Nanobody recognition of a bacterial dioxygenase subunit

An aspartate at the junction of a short helix and a strand was the most distinctive residue of this site on the beta subunit of bacterial 3-phenylpropionate/cinnamic acid dioxygenase. Nearby lay an arginine and a helix bearing glutamates and aromatic rings. All structures and binding effects described here were predicted by computation, and none was measured in a laboratory.

Target sequence: MKELIVNQEKRVSPELHYEISQFLYYEIALLDEWRFRDWLELLSEDLSYTMRTIVNAQTRDRRKSIQPPTTWLFNDNKFQLERRIARLETGMAWAEEPPSRTRHLLTNLVITETDLPDQFHVQSNYLLYRSQKERDEVFYVGKRLDCVRRNPKTDSWLICKREITLDQAVLTFHNLSVLF

Starting nanobody (VHH) sequence: EVQLVESGGGLVQPGGSLRLSCAASGFTFSLYGLSWVRQAPGKGLEWIGRIYSDGDTDYNPSLKSLVTISRDNSKNTLYLQMNSLRAEDTATYYCARRGPGVIYSSPSDISGLGYWGQGTTVTVSS

In silico complex, binder last:
């Protein structure tokens, strides 16, 4: 398993921290506003978007680390994410029902330099509220490990990697209809 | 703090050439595109062009034949080369960078430029 956190990583300047934070807050606002096509434009063409299931296992030994799950809730490139959005949009049009209402809360951002001058690591915590009809509410809690790359054509950012860790066991859910 | 300092202005005769410089500090220069904007006496701001962080450029079509923008990331310096100058090119010339809260702006849209130099004055006169 490749370690995403470098012990000697240098934090970005306060101004750059603000810029990347504002970009990520804009990005999640697009999702909460159902602006999925605008959201896709923030993704690099070489995007890797991953989320694994967490296996509910009893830990018998305090020294034992939890092994990563072997199944994926997401393991997508940009094209596959576009296809998920297309299916969401089809359901919205035919069902005459709104999509799930969501609220993404993103906090505890740690933004650090990489060996590439135009790329940065972002570690964050998320809380994602989802409501569909009055009976279905759920919260998702965990962390994201993102890589963002400067977009030289806009002087803004692209998301080129997102690894999502869910702190909850999702044994009763087979499909996630939300994006993190 | 972000600082942009223009230099190289002065008096030049019609038909002459001049190169302006913009020294940048307080930010990672190689991550940002930069713009040149001018203001003739008594007139509004006129966008000249933008150079992107990768070195690509966009120019105001009316000025494209007269100007060249370049950058030297090792010196944190932006340049504006102007040729075949005329009296109407008399102006204060500014370099500028987008503000930190701006997610996207088109190259000719100067409303998102949040950091400006003090300007350098070019006078074209015989």
């Amino acid at each position: 398993m490749k370690e995403l956190i470098v012990n000697q990583e240098k934090r970005v300047s306060p101004e750059l921290h603000y810029e990347i934070s504002q970009f990520l807050y804009y990005e999640i606002a697009l999702l909460d506003e159902w602006r999925f096509r605008d959201w896709l434009e923030l993704l690099s063409e070489d995007l890797s978007y991953t989320m694994r299931t967490i296996v509910n296992a009893q830990t018998r030994d305090r020294r034992k680390s939890i092994q990563p799950p072997t199944t994926w809730l997401f393991n997508d490139n940009k094209f596959q994410l576009e296809r998920r959005i297309a299916r969401l949009e089809t359901g919205m049009a035919w069902a005459e029902e709104p999509p799930s209402r969501t609220r993404h809360l993103l906090t505890n951002l740690v933004i650090t330099e990489t060996d590439l001058p135009d790329q940065f690591h972002v570690q964050s915590n998320y809380l994602l509220y989802r409501s569909q009809k009055e009976r279905d509410e759920v919260f998702y809690v965990g962390k994201r490990l993102d890589c963002v790359r400067r977009n030289p054509k806009t002087d803004s950012w692209l998301i080129c990697k997102r690894e999502i860790t869910l702190d909850q066991a999702v044994l009763t859910f087979h499909n996630l209809s939300v994006l993190f | 703090e972000v600082q942009l300092v223009e230099s190289g202005g002065g008096l030049v005769q019609p038909g002459g050439s001049l190169r302006l410089s913009c020294a940048a500090s307080g930010f990672t220069f190689s991550l940002y595109g930069l713009s040149w904007v001018r203001q003739a006496p008594g007139k509004g701001l006129e966008w000249i062009g933008r150079i992107y962080s990768d070195g690509d450029t966009d120019y105001n079509p009316s000025l494209k034949s007269l100007v060249t923008i370049s950058r030297d990331n090792s010196k944190n310096t932006l340049y504006l080369q102007m040729n075949s100058l005329r009296a109407e090119d008399t102006a204060t010339y500014y370099c500028a960078r987008r503000g930190p809260g701006v997610i996207y702006s088109s190259p000719s849209d100067i409303s998102g430029l949040g950091y400006w130099g003090q300007g350098t004055t070019v006078t074209v006169s015989s």

Numbering ran sequentially along each chain, without an antibody scheme. In the starting model, that aspartate, Asp155, met all three binding loops, through Gly33 in CDR1, Arg50 in CDR2 and Arg98 in CDR3. The binder's Arg97 and Arg98 formed salt bridges with target Glu15 and Glu19, respectively, while its Leu31 and Ile103 supplied nonpolar packing. Each trial mutated the incumbent, the best design up to that point.

1. S30R and G33N, both in CDR1, left predicted affinity about the same. Where Ser30 had made no lasting contact, arginine hydrogen-bonded to the backbone of target Pro117. Asn33 exchanged glycine's backbone hydrogen bond to target Asp155 for one to the backbone of Pro152, and rested against Asp155. Packing on target Tyr18 and Asp118 was lost, perhaps offsetting these gains. The starting design remained the incumbent.

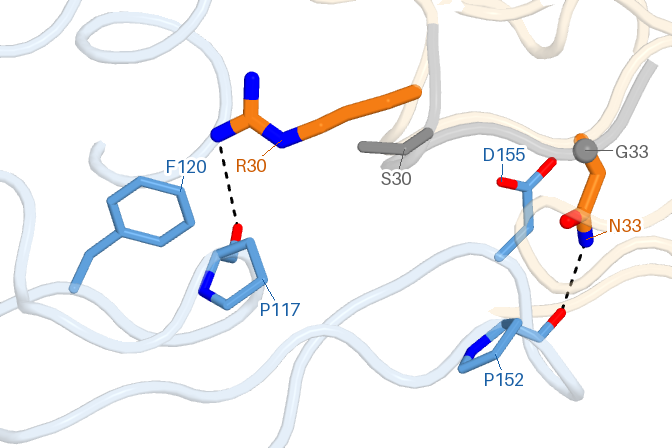
G33N and S30R beside target Pro117, Phe120, Pro152 and Asp155, with old side chains gray, new ones orange and target residues blue. The close-ups each come from a single predicted structure, whose polar contacts are dashed; a bond that most other predictions lack is treated as absent in the text.

2. Y32F in CDR1 and S105T in CDR3 were predicted to be tolerated, without advantage. Phe32 preserved tyrosine's packing against target Glu19 and Arg150 but lacked the hydroxyl that had bonded to Glu19, suggesting that this bond was dispensable. Binder residue 105 had no steady partner as either serine or threonine. Neither mutation was retained.

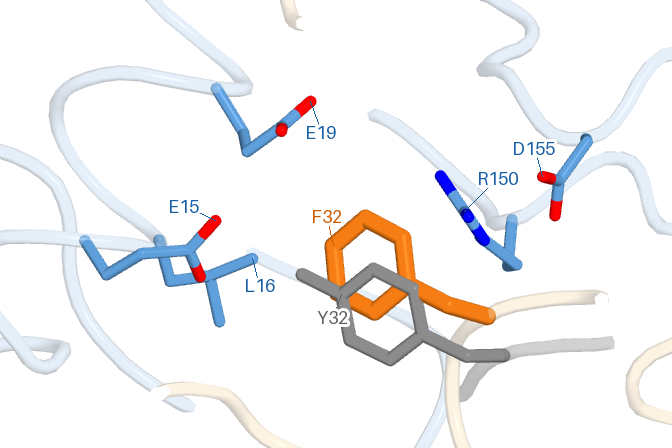
Y32F with target Glu15, Leu16, Glu19, Arg150 and Asp155.

3. With Y52W in CDR2 and R98N in CDR3, predicted affinity fell sharply, and the pair was discarded. Tyr52 had leaned on target Lys153, while Arg98 had linked target Glu19 to the backbone of Asp155. The variant could not be placed reliably, so its contacts were unknown. A short, neutral asparagine could not preserve the salt bridge, a plausible cause, although tryptophan's bulk may also have mattered.

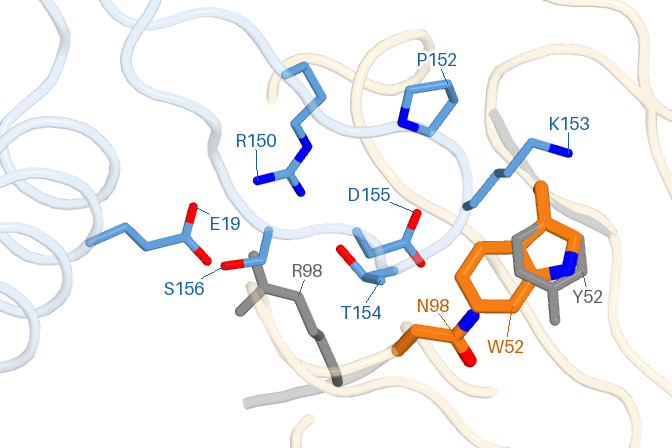
Y52W and R98N laid onto the earlier design's pose, near target Glu19, Arg150, Lys153 and Asp155.

4. The variant carrying G33R in CDR1 and D54T in CDR2 was predicted to bind far worse and was set aside. Gly33 had approached target Asp155 with its backbone, and Asp54 had touched target Pro152. No dependable binding geometry emerged. Despite its complementary charge, arginine may have been too large for the space beside Asp155.

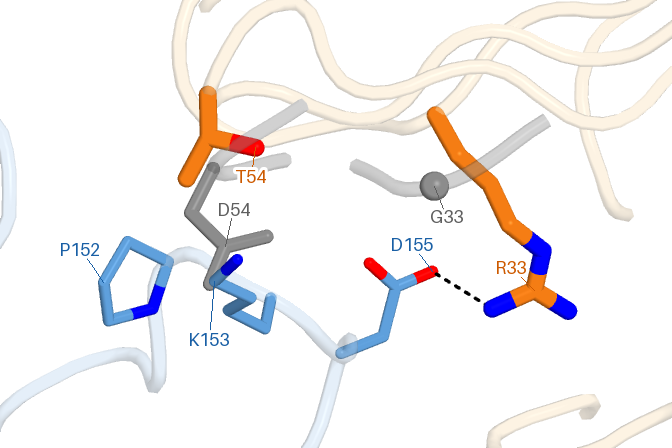
G33R and D54T with target Pro152, Lys153 and Asp155.

5. P100A and Y115L in CDR3 made little difference to predicted affinity, and the incumbent stood. Ala100 kept proline's contact with target Tyr18 and also reached Glu15, whereas Leu115 gave up tyrosine's hydrogen bond to that glutamate. Either the original side chains contributed little or the changes balanced.

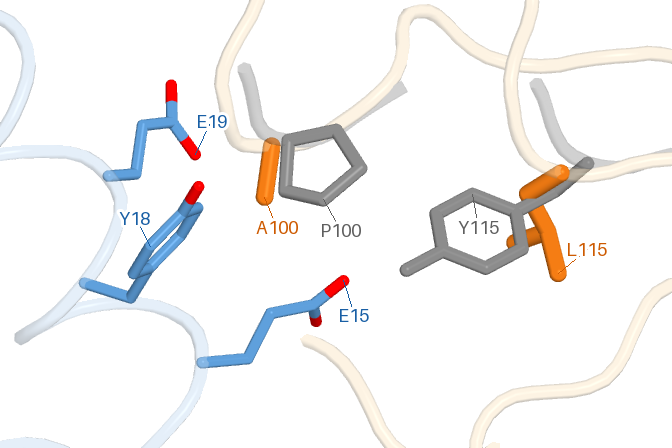
P100A and Y115L beside target Glu15, Tyr18 and Glu19.

6. Y32D in CDR1 and D54F in CDR2 were expected to reduce affinity greatly and were dropped. The model gave no trustworthy placement. Aspartate removed the ring that had lain against target Glu19 and Arg150, and would probably have been repelled by the glutamate. A bulky phenylalanine next to target Pro152 could have added to the penalty.

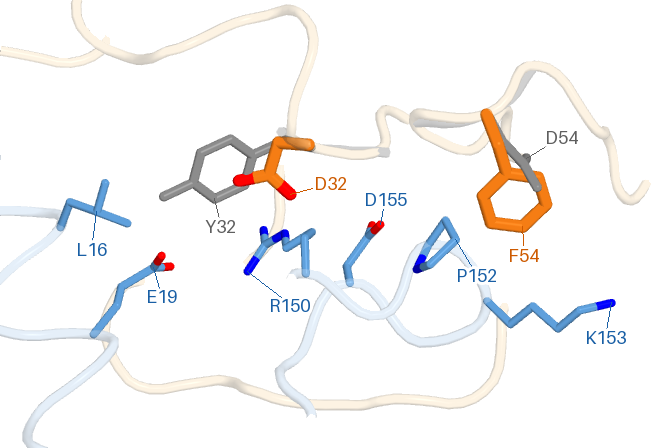
D54F and Y32D superimposed on the earlier design's pose, with target Glu19, Arg150, Pro152 and Lys153.

7. When G33N in CDR1 was paired with R98K in CDR3, predicted affinity rose markedly. Asn33 again bonded to the backbone of target Pro152, now packing on that proline as well as Asp155. Lys98 kept arginine's salt bridge to target Glu19 and its bond to the Asp155 backbone, and also packed against Asp155, although it remained near the like charge of target Arg150. Further along CDR3, Ile103 reached target Phe23, Tyr104 met target Ser156, and Ser105 paired backbone to backbone with target Thr154. Since G33N had brought no net gain in trial 1, the slimmer lysine may have let the loops settle together. This variant became the incumbent.

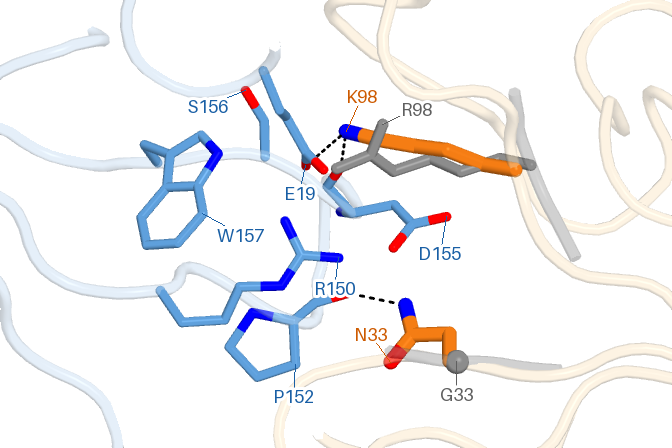
R98K and G33N among target Glu19, Arg150, Pro152, Asp155 and Ser156.

8. Predicted affinity was much lower with Y52V in CDR2 and I103N in CDR3, so neither was kept. Tyr52 had covered target Pro152 and Lys153, but valine only grazed the proline. Ile103 had spanned target Gln22, Phe23 and Tyr26, with its backbone bonded to Ser156, while asparagine retained only the Tyr26 contact. Lost nonpolar packing at either position could have explained the decline.

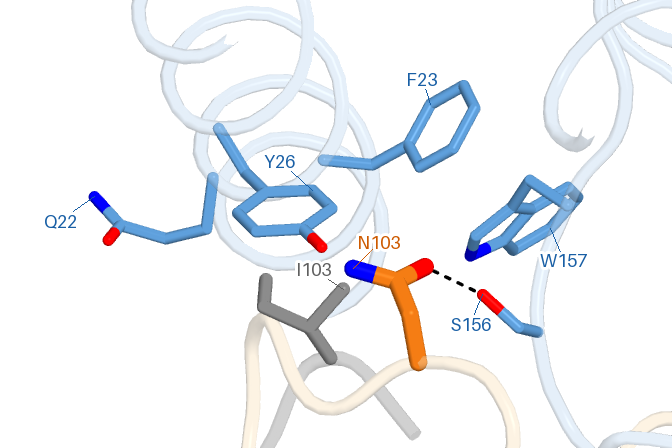
I103N facing target Gln22, Phe23, Tyr26, Ser156 and Trp157.

9. The adjacent CDR3 mutations I103H and Y104H were predicted to be damaging and were rejected. His103 still lay against target Phe23 and Tyr26 but lost Gln22 and the backbone bond to Ser156. Tyr104 had contacted target Tyr26, Leu42, Thr154 and Ser156, whereas histidine merely brushed Thr154. The polar imidazole rings apparently fitted this surface less closely.

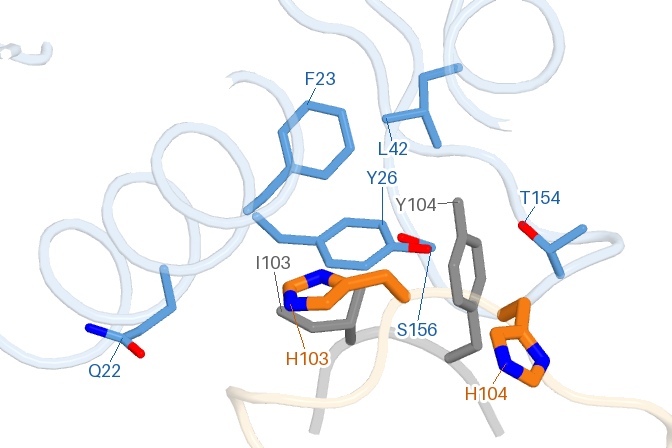
I103H and Y104H with target Gln22, Phe23, Tyr26, Leu42, Thr154 and Ser156.

10. N33D in CDR1 and S53K in CDR2 sent predicted affinity steeply down, leaving the incumbent in place. The complex could not be modelled with confidence. Asparagine's amide can donate a hydrogen bond to a backbone carbonyl such as that of target Pro152. Aspartate cannot, and it would also have faced the negative charge of target Asp155. The effect of lysine, replacing a serine that had scarcely reached Pro152, could not be separated.

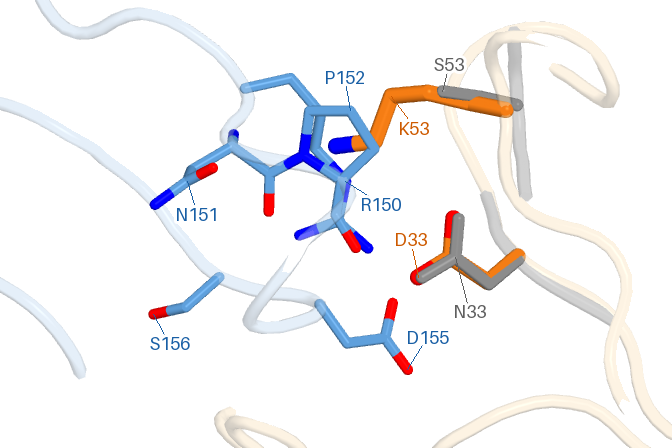
N33D and S53K placed on the earlier design's pose, near target Arg150, Asn151, Pro152 and Asp155.

11. P100N and Y104N in CDR3 were predicted to be severely damaging and went no further. Asn100 kept proline's contact with target Tyr18 but not with Glu15. Asn104 replaced tyrosine's broad packing with a hydrogen bond to target Tyr26, and the binder's Lys98 lost its bond to the backbone of target Asp155. The new polar contact seemed a poor substitute for nonpolar surface.

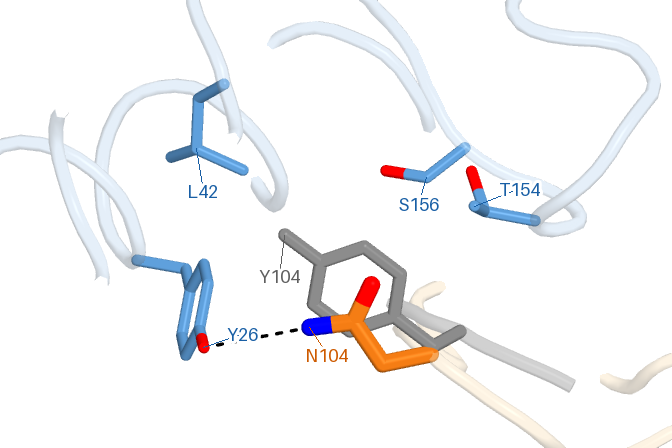
Y104N beside target Tyr26, Leu42, Thr154 and Ser156.

12. S30R in CDR1 together with S105T in CDR3 was expected to enhance affinity. Unlike serine, Arg30 reached target Pro117, packing against it and bonding to its backbone. Thr105 preserved serine's hydrogen bonds to target Thr154 and Asp155, and its branched side chain may have steadied the loop. Meanwhile, the binder's Tyr32 switched its hydrogen bond from target Glu19 to Glu15. Each mutation had earlier belonged to a neutral pair, so the benefit may have depended on the arrangement established in trial 7. Both entered the incumbent.

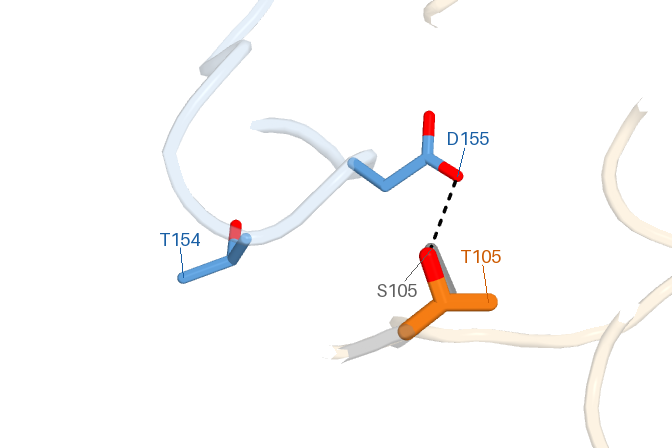
S105T next to target Thr154 and Asp155.

13. With Y32F in CDR1 and S111D in CDR3, predicted affinity was higher, and both were carried forward. Phe32 gave up the hydrogen bond to target Glu15 and packed against Glu19 instead. Binder residue 111 had no persistent target contact before or after. Because Y32F had been part of a neutral pair in trial 2, the contacts did not settle which mutation was responsible.

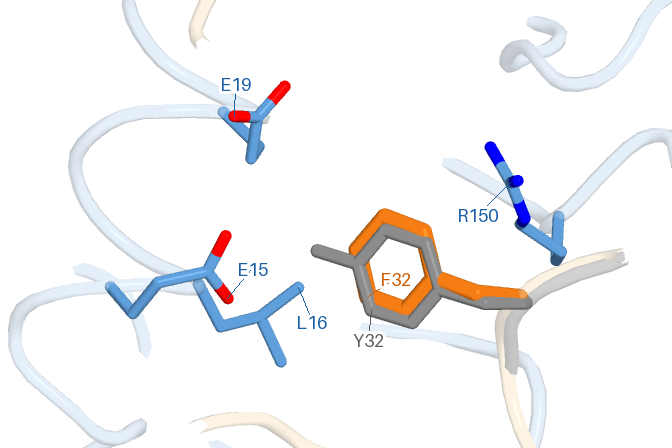
Y32F among target Glu15, Leu16, Glu19 and Arg150.

14. The reversion N33G in CDR1, combined with T105R in CDR3, was predicted to bind much worse and was not adopted. Gly33 recovered its backbone bond to target Asp155 but lost hold of Pro152. Arg105 abandoned threonine's bonds to target Thr154 and Asp155, and the binder's Ile103 lost its contacts with target Phe23 and Ser156. Both loops appeared to have loosened around Asp155.

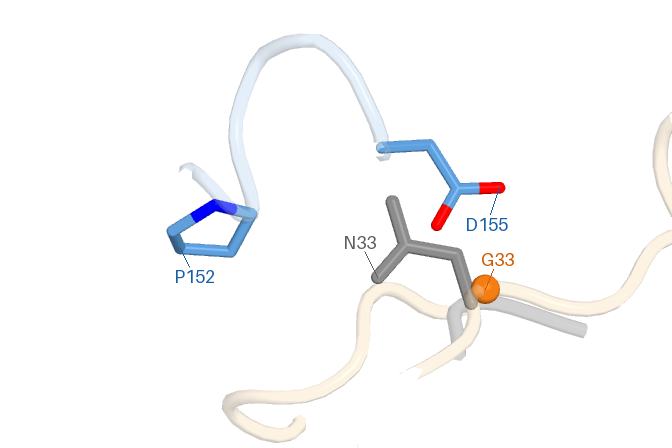
N33G beside target Pro152 and Asp155.

15. G26P in CDR1 and the reversion K98R in CDR3 caused a large fall in predicted affinity, and the incumbent held. Pro26 lost glycine's marginal contact with target Glu15. Arg98 kept lysine's interactions and even added a salt bridge to target Asp155, but the binder's Gly101 lost its backbone bond to target Glu19. These changes hardly accounted for so large an effect. Arginine may have crowded CDR3, or proline may have strained CDR1.

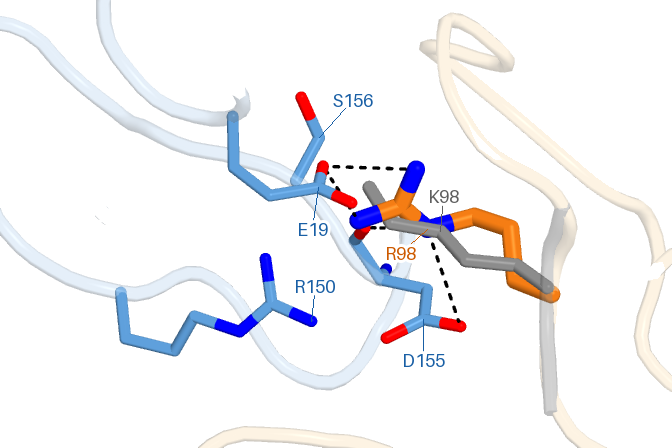
K98R with target Glu19, Arg150, Asp155 and Ser156.

16. Predicted affinity was essentially unchanged by F27Y in CDR1 and Y52F in CDR2, which were not retained. Either ring at binder position 27 lay against target Glu15. Phe52 kept tyrosine's contact with target Pro152 but not Lys153, and the salt bridge from binder Arg50 to target Asp155 disappeared. Together with trial 8, this suggested that the ring at position 52 mattered more than its hydroxyl.

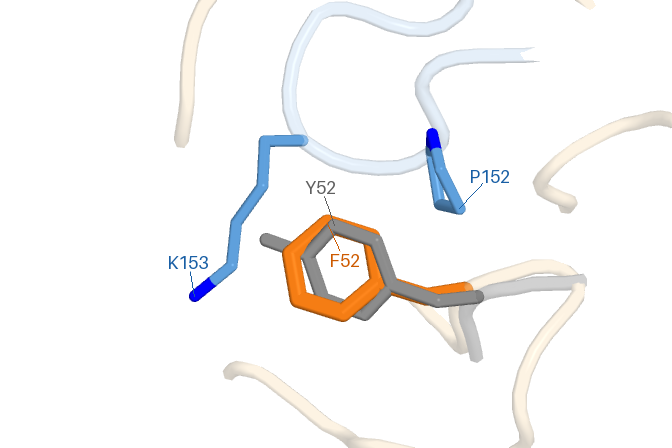
Y52F alongside target Pro152 and Lys153.

17. L31I in CDR1 and Y104V in CDR3 were predicted to be tolerated but did not displace the incumbent. Ile31 kept leucine's packing on target Leu16 and Phe120 and its backbone bond to Arg150, while trading packing on Arg150 for Trp157. Val104 touched target Thr154, as tyrosine did in this incumbent. A branched nonpolar side chain seemed sufficient at both positions.

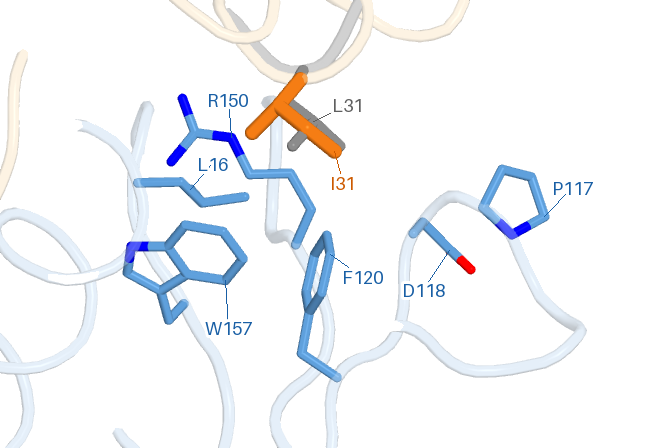
L31I among target Leu16, Phe120, Arg150 and Trp157.

The best design overall came from trial 13. It carried S30R, Y32F, G33N, R98K, S105T and S111D, had a confidently modelled interface, and was predicted to bind far better than the starting nanobody.

Final sequence: EVQLVESGGGLVQPGGSLRLSCAASGFTFRLFNLSWVRQAPGKGLEWIGRIYSDGDTDYNPSLKSLVTISRDNSKNTLYLQMNSLRAEDTATYYCARKGPGVIYTSPSDIDGLGYWGQGTTVTVSS

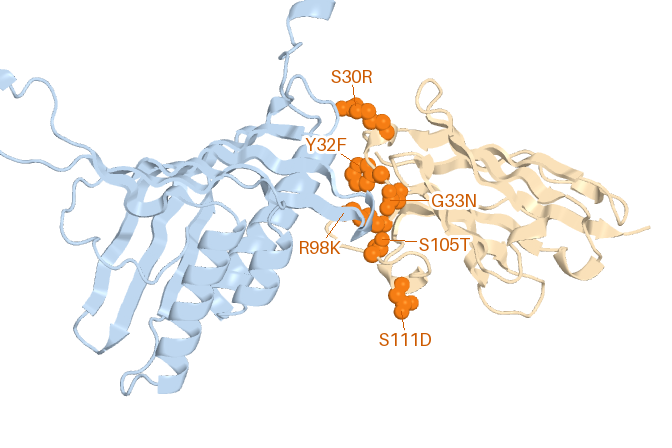
The whole final complex, with the target pale blue, the binder pale orange and side chains that differ from the start shown as orange spheres.

The predictions favored a binder that gripped the target segment from Arg150 to Ser156, largely through hydrogen bonds involving backbone atoms. At the center were the binder's Asn33, bonded to target Pro152, and Lys98, linking target Glu19 to Asp155, although their benefit appeared only as a pair. A small hydroxyl-bearing residue suited binder position 105, and binder Arg97, which was never varied, complemented the target's helical glutamates. Around this polar core, the models favored aliphatic side chains at binder positions 31 and 103, aromatic rings at 32 and 52, and tyrosine or valine at 104. Arg30 extended the interface to target Pro117.

The changes to avoid, each judged alongside another mutation, were acids at binder positions 32 and 33, arginine at 33 or 105, loss of the ring at 52, and asparagine or histidine at 103 and 104. At position 98, the predictions disfavored both removing the positive charge and returning from lysine to arginine, even when arginine offered an additional salt bridge.